# Designing a nanobody against a pentatricopeptide repeat protein

The target is a pentatricopeptide repeat-containing protein from Mesangiospermae: MKRKGLVTKETFGLIMRRYAQCRKTKEAIETFKKMEKFGMKNELSDYNRLIDTLSKTRHVQEAQQVFDEMKKKKRFMPDVKTYSILLEGWGEERNLEMV

The starting nanobody, numbered sequentially along its chain: QVQLQESGGGLVQPGGSLRLSCAASGSSSSADAMGWYRQDPGKGRELVALITDDGETDYAGSVKGRFTISRDNAKNTVYLEMSSLKPEDTAVYYCNALFYSGYEGFRLFWGQGTQVTVSS

Co-folded model of the target and the binder:
Amino acid sequence: MKRKGLVTKETFGLIMRRYAQCRKTKEAIETFKKMEKFGMKNELSDYNRLIDTLSKTRHVQEAQQVFDEMKKKKRFMPDVKTYSILLEGWGEERNLEMV
Amino acid sequence: QVQLQESGGGLVQPGGSLRLSCAASGSSSSADAMGWYRQDPGKGRELVALITDDGETDYAGSVKGRFTISRDNAKNTVYLEMSSLKPEDTAVYYCNALFYSGYEGFRLFWGQGTQVTVSS
């Protein structure tokens, strides 16, 4: 059984987003890490969700750190969605007149 | 250092087609991902299309089915074939290239931009 009561991956996603919106990026990442302790195996889509949450709440440096750790530990191969999320996040942070 | 040069922009009527190209120079390795970003002063910014070094693609919903991204890894060049163009596609289109290595980390480069104008 991968569920326990009503706690799901969507539940963790909402908590991560709330923390990220409050500029509590460490807590958002810790919430992500707790998913395995609740019996939920991490997949690439879960990493993409965390990276996207951090990027869209203007924490693109932390999103990149999560990406770097995923690649370094060889847990998953990044896909085109992973790269799209990071490029969108960095595009939002840069002043295009400086290119 | 890496430099990106776009070409192919211009003025076109609605329903028309354009082909954008962008060559990356100053790198001995292929970019991990290359793509196109567009900016319209009144509408904002969006990533239009992205292609990875192994050929996987992603498109904005607004251009899916009308635009095709492709790349030539030997030339470190990315292309955007644009068809069925609409006035809302009017924007400055910026090429981007992402390089990632364990040695240098995440490196992102942007071109100077090329204007695409779709006007009746």

Every structure and outcome here is a computational prediction, and none comes from a binding experiment.

1. The first candidate combines L50R and T57S in the nanobody's CDR2, and predicted binding is sharply reduced. L50 originally lies against target V80, Y83, S84 and L87, while T57 only grazes V80. The mutant cannot be placed reliably. Burying a charged arginine in this largely hydrophobic patch is a plausible cause, although the mutations are not tested separately.

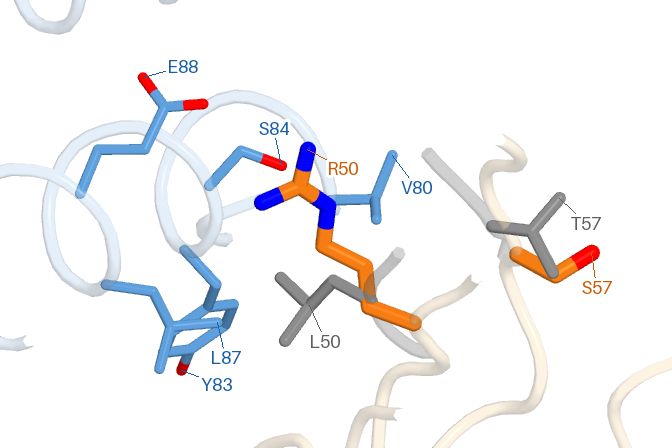
L50R and T57S near target V80, Y83, S84 and L87, with old side chains in gray, new ones in orange and target residues in blue. Each close-up shows one of several predicted models, with close polar atoms joined by dashes; only those that persist from model to model count as bonds in the text.

2. D58V, also in CDR2, is predicted to destabilize the complex. The aspartate touches target V80, forms a salt bridge with K81 and hydrogen-bonds to S84. Valine can make neither polar interaction, which may explain the loss, but its own contacts are uncertain.

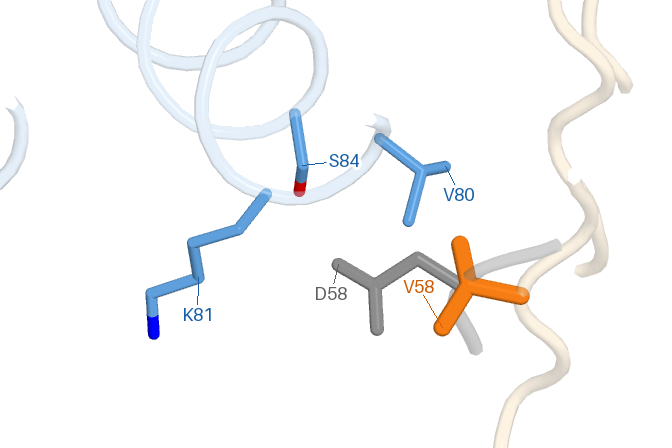
D58V beside target V80, K81 and S84.

3. With Y100L and F106W in CDR3, predicted binding falls steeply. In the starting design, Y100 rests on target F67 and K71 and hydrogen-bonds to D68, while binder F106 meets target Q64, L86 and W90. No dependable arrangement emerges for the mutant. Leucine gives up a ring and a hydroxyl, and tryptophan needs extra room, so either could be responsible.

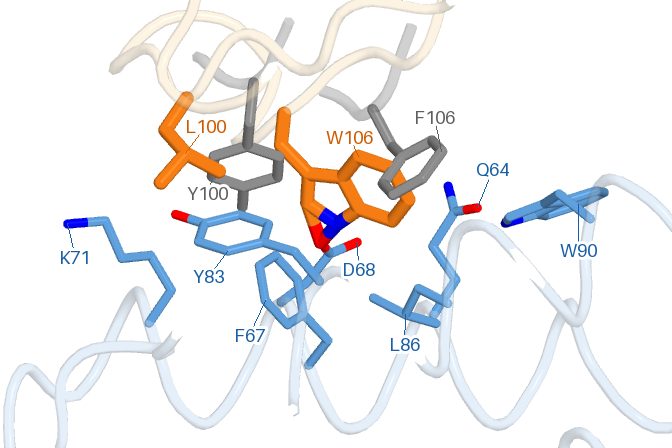
Y100L and F106W among target Q64, F67, D68, K71, L86 and W90.

4. Pairing D32W in CDR1 with T57L in CDR2 is predicted to destabilize the complex severely. Binder D32 normally leans on target Y83, and T57 brushes target V80. Both replacements are larger and more hydrophobic and might crowd the surface, but the modelled complex is too uncertain to show this.

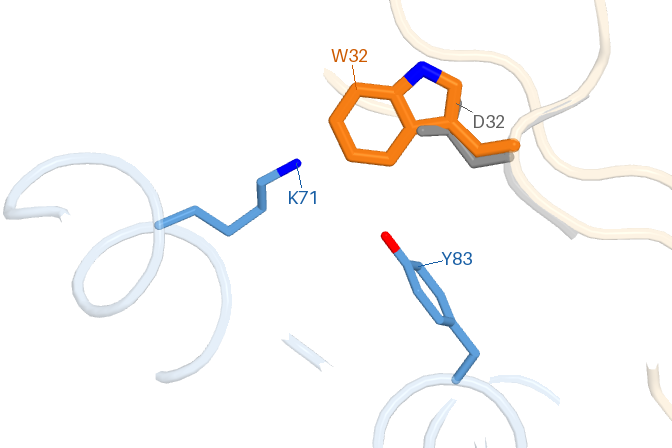
D32W near target K71 and Y83, with the variant superimposed on the earlier design's pose.

5. The CDR1 mutation A33I reduces predicted binding. Alanine's lone methyl group already reaches target Y83, so a branched isoleucine may not fit. That remains an inference, since this candidate has no well-defined binding mode.

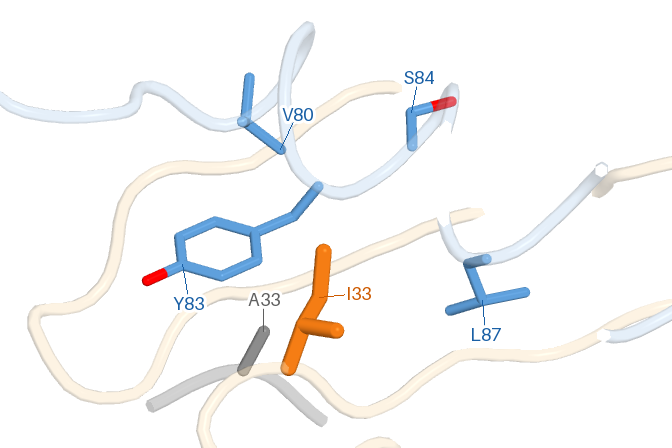
A33I with target V80, Y83, S84 and L87.

6. After E56Y in CDR2, predicted binding is greatly reduced. The glutamate sits against target V80, whereas the tyrosine variant has no trustworthy placement. A rigid ring may be harder to accommodate than a flexible chain, though the original contact hardly explains so large a drop.

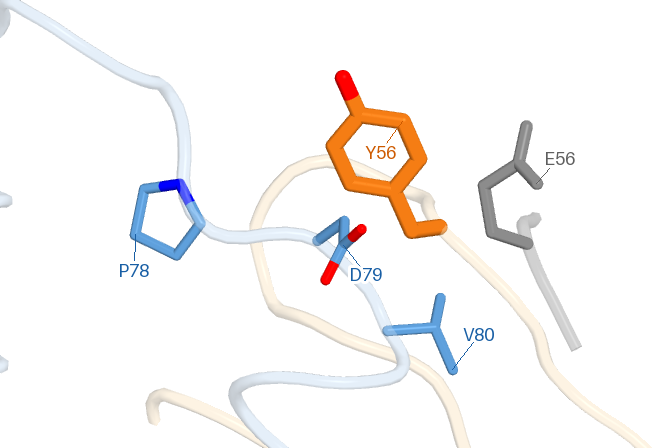
E56Y beside target P78, D79 and V80.

7. E56I, at the same position, is predicted to destabilize the complex. Isoleucine might seem a natural partner for target V80, yet no convincing interface forms. As with tyrosine, added bulk near the backbone could be the difficulty.

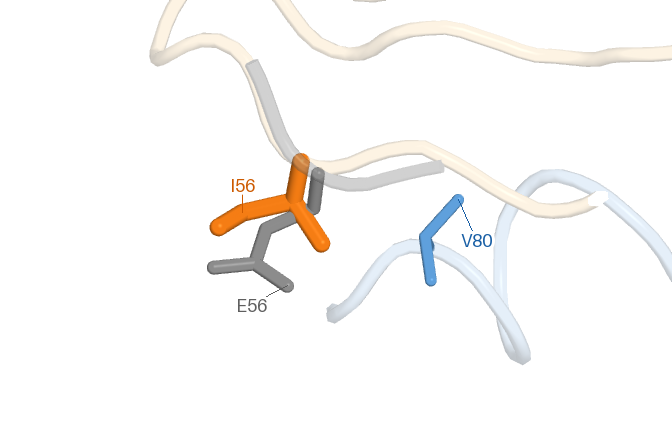
E56I next to target V80.

8. Combining L50N in CDR2 with Y100F in CDR3 leaves predicted binding much reduced. Asparagine puts a polar amide where leucine covered target V80, Y83, S84 and L87. Phenylalanine keeps the ring that met target F67 and K71 but lacks the hydroxyl, the likely partner of D68. Either change could hurt, and the mutant's structure is too doubtful to decide. The starting design remains the current lead.

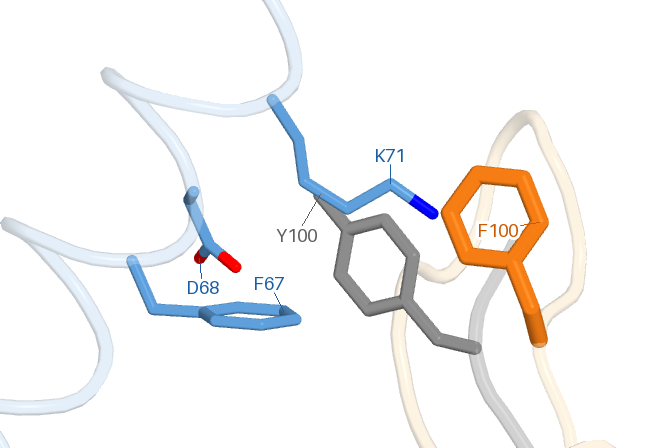
Y100F near target F67, D68 and K71, with the variant overlaid on the earlier design's pose.

9. L98F in CDR3 is predicted to stabilize the complex substantially. Phenylalanine touches target Y83 and L87 just as leucine did, but its broad ring probably fills the space better. The surroundings also adjust: target L87 gains binder L47 and N96 as neighbors and loses L50. Binder F106 gains a backbone hydrogen bond to target Q64, while Y100 loses touch with target F67. This candidate becomes the current lead.

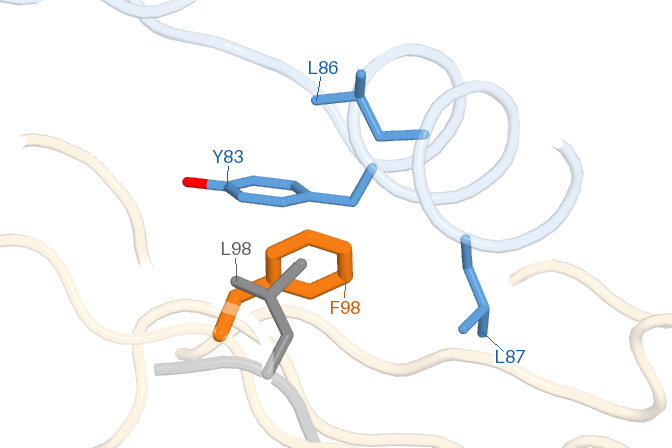
L98F with target Y83, L86 and L87.

10. Adding Y100W and G102Y in CDR3 improves predicted binding. In the current lead, Y100 rests only on target K71, and G102 has no lasting contact. Tryptophan spans target F67, K71 and K72 and hydrogen-bonds to D68, while the new tyrosine lies against K72. Aromatic rings suit the long hydrocarbon stems of lysines, and tryptophan's NH can donate to a carboxylate. Either mutation could supply the gain, and both are carried forward with L98F.

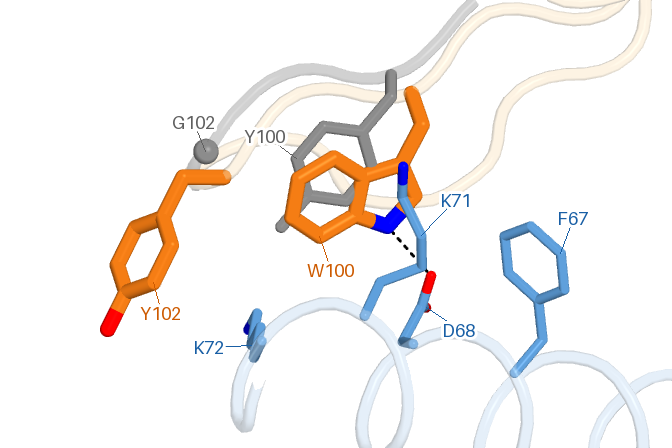
Y100W and G102Y beside target F67, D68, K71 and K72.

11. D58M in CDR2 leaves predicted binding essentially unchanged. Methionine keeps the contact with target V80 and exchanges the S84 hydrogen bond for contact with K81. Binder E56 also ends up near the similarly charged target D79. These small gains and costs may cancel, and the current lead keeps D58.

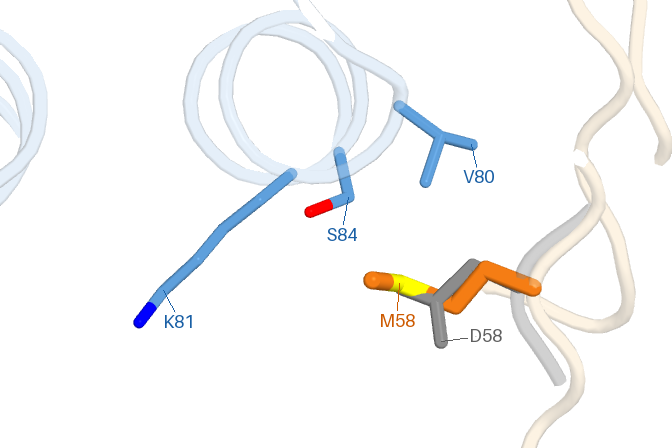
D58M with target V80, K81 and S84.

12. Together, the CDR3 mutations Y102L and L108F are predicted to destabilize the complex. Leucine at 102 scarcely reaches target K72, where the tyrosine had rested. Phenylalanine at 108 adds target L87 to the existing W90 contact, but binder F106 loses its backbone hydrogen bond to target Q64. Either loss might outweigh the added contact, and neither mutation is kept.

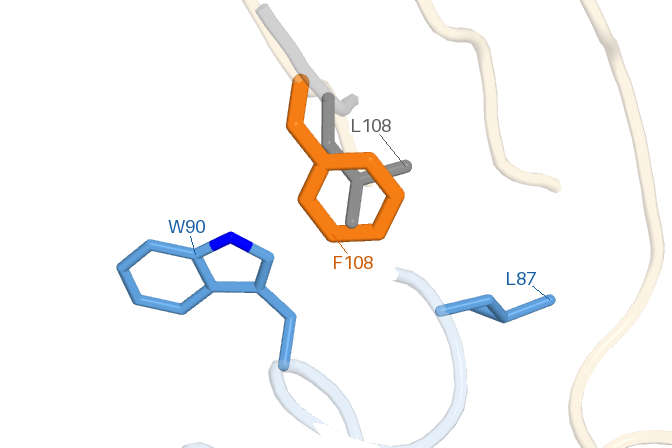
L108F beside target L87 and W90.

13. Y102F in CDR3 makes no appreciable difference to predicted binding. Phenylalanine lies against target K72 as tyrosine does, suggesting that the ring makes this contact and the hydroxyl adds little. Y102 stays.

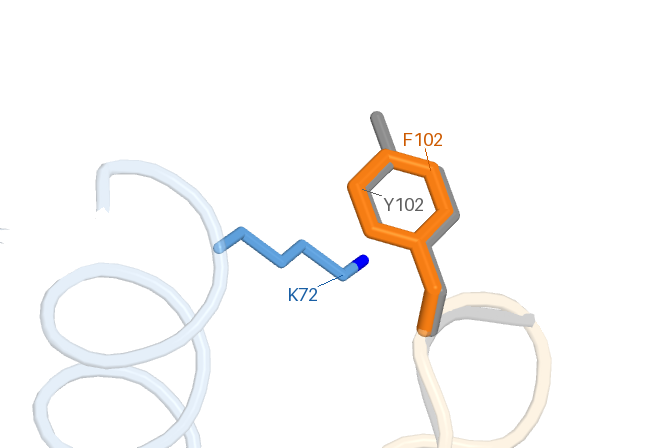
Y102F next to target K72.

14. With E56A in CDR2, predicted binding holds steady. Alanine still touches target V80, although glutamate's hydrogen bond to that residue's backbone disappears. The charge therefore seems dispensable here. This fits the idea that tyrosine and isoleucine suffered from their shape, though they were tried in the starting design. The current lead retains E56.

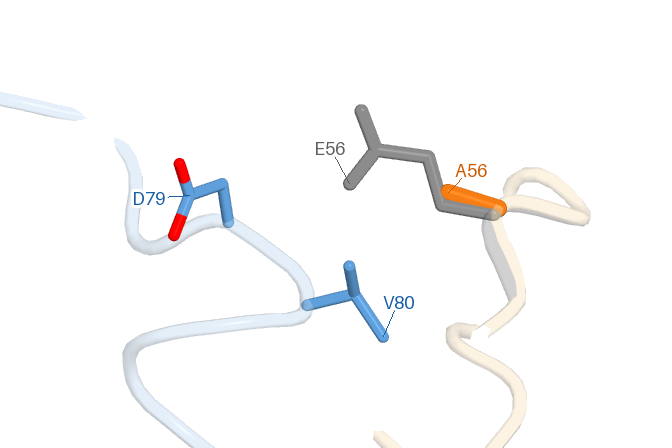
E56A near target D79 and V80.

15. F106L in CDR3 is predicted to stabilize the complex. Leucine preserves the backbone hydrogen bonds to target Q64 and D68 and the contacts with Q64 and F67, but no longer reaches Y83 or L86. Meanwhile, binder F98 picks up target L86, and binder L108 picks up L87. The smaller hydrophobic side chain may let its neighbors settle more closely. F106L joins the current lead.

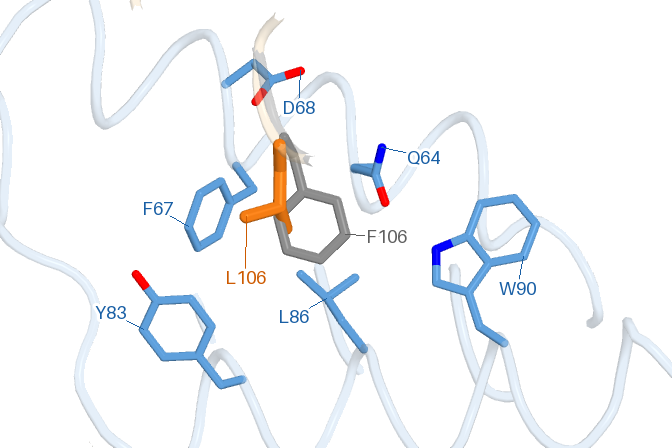
F106L among target Q64, F67, D68, Y83, L86 and W90.

16. The pairing of L50M in CDR2 and L108F in CDR3 leaves predicted binding about the same. Methionine keeps target V80 and Y83 and trades S84 for L87, while F108 touches target L87 and W90 as leucine did. Binder Y94 and F98 gain contacts with target R94 and W90, respectively, and Y102 gains a backbone hydrogen bond to target K72. These additions bring no clear benefit, and the pair is dropped. Tolerance of L108F here casts some suspicion on Y102L in candidate 12, without isolating it.

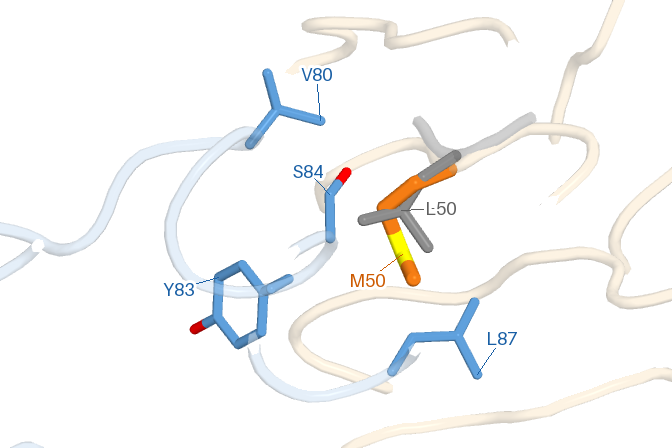
L50M with target V80, Y83, S84 and L87.

17. L50Q in CDR2 with L106K in CDR3 is predicted to destabilize the complex greatly. Glutamine keeps target V80 but loses Y83 and S84. Lysine gives up the hydrogen bonds and packing around target Q64, F67 and D68, and merely skims W90. Both mutations put polar groups in place of leucines at largely hydrophobic sites, a likely reason for the loss, though their shares are unknown.

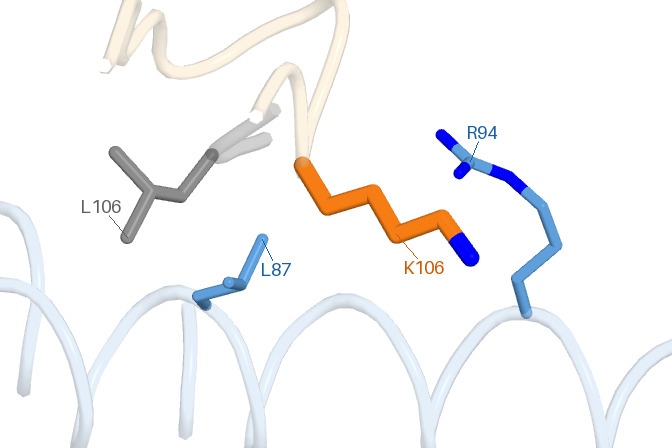
L106K with target L87 and R94, with the old binder superimposed on the new pose.

18. D58V, now made in CDR2 of the current lead, leaves predicted binding effectively unchanged. Valine keeps the contact with target V80 and loses the S84 hydrogen bond, and binder R45 loses a salt bridge to target E92. The same mutation hurt in candidate 2, perhaps because D58 then had a salt bridge with target K81, which the current lead lacks. The mutation is not adopted.

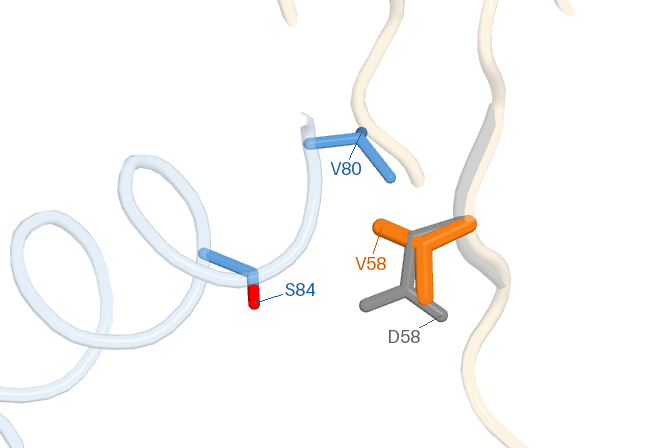
D58V beside target V80 and S84.

The best design overall is candidate 15, which carries L98F, Y100W, G102Y and F106L. Its interface is modelled with confidence, and its predicted binding is greatly improved over the start.

Its sequence is: QVQLQESGGGLVQPGGSLRLSCAASGSSSSADAMGWYRQDPGKGRELVALITDDGETDYAGSVKGRFTISRDNAKNTVYLEMSSLKPEDTAVYYCNAFFWSYYEGLRLFWGQGTQVTVSS

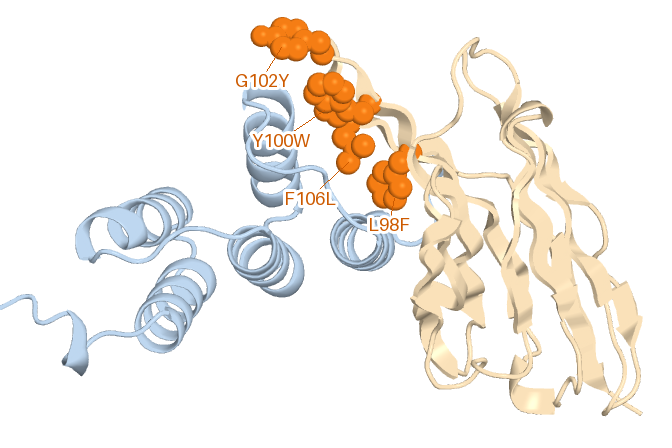
The whole final complex, with the target in pale blue, the binder in pale orange and the side chains that differ from the start as orange spheres.

For this target, the predictions favor a binder whose CDR3 covers the hydrophobic helical surface formed by target F67, Y83, L86, L87 and W90. Phenylalanine is preferred to leucine at binder position 98, while the reverse holds at 106, where backbone hydrogen bonds reach target Q64 and D68. Leucine suffices at 108. Tryptophan at 100, together with an aromatic ring at 102, suits target F67, D68, K71 and K72.

Outside CDR3, the favored binder keeps a small alanine at 33 against target Y83 and a hydrophobic residue at 50 against V80 and Y83. Its framework residues Y37, L47 and W110 surround target L87, and R45 pairs with target E92, though none of these was varied. Binder position 58 tolerates valine or methionine once CDR3 is improved. The predictions argue against bulky replacements at 33 and 56. On the weaker evidence of paired mutations, they also discourage polar or charged side chains at 50 and 106, tryptophan at 32 or 106, and leucine in place of the rings at 100 and 102.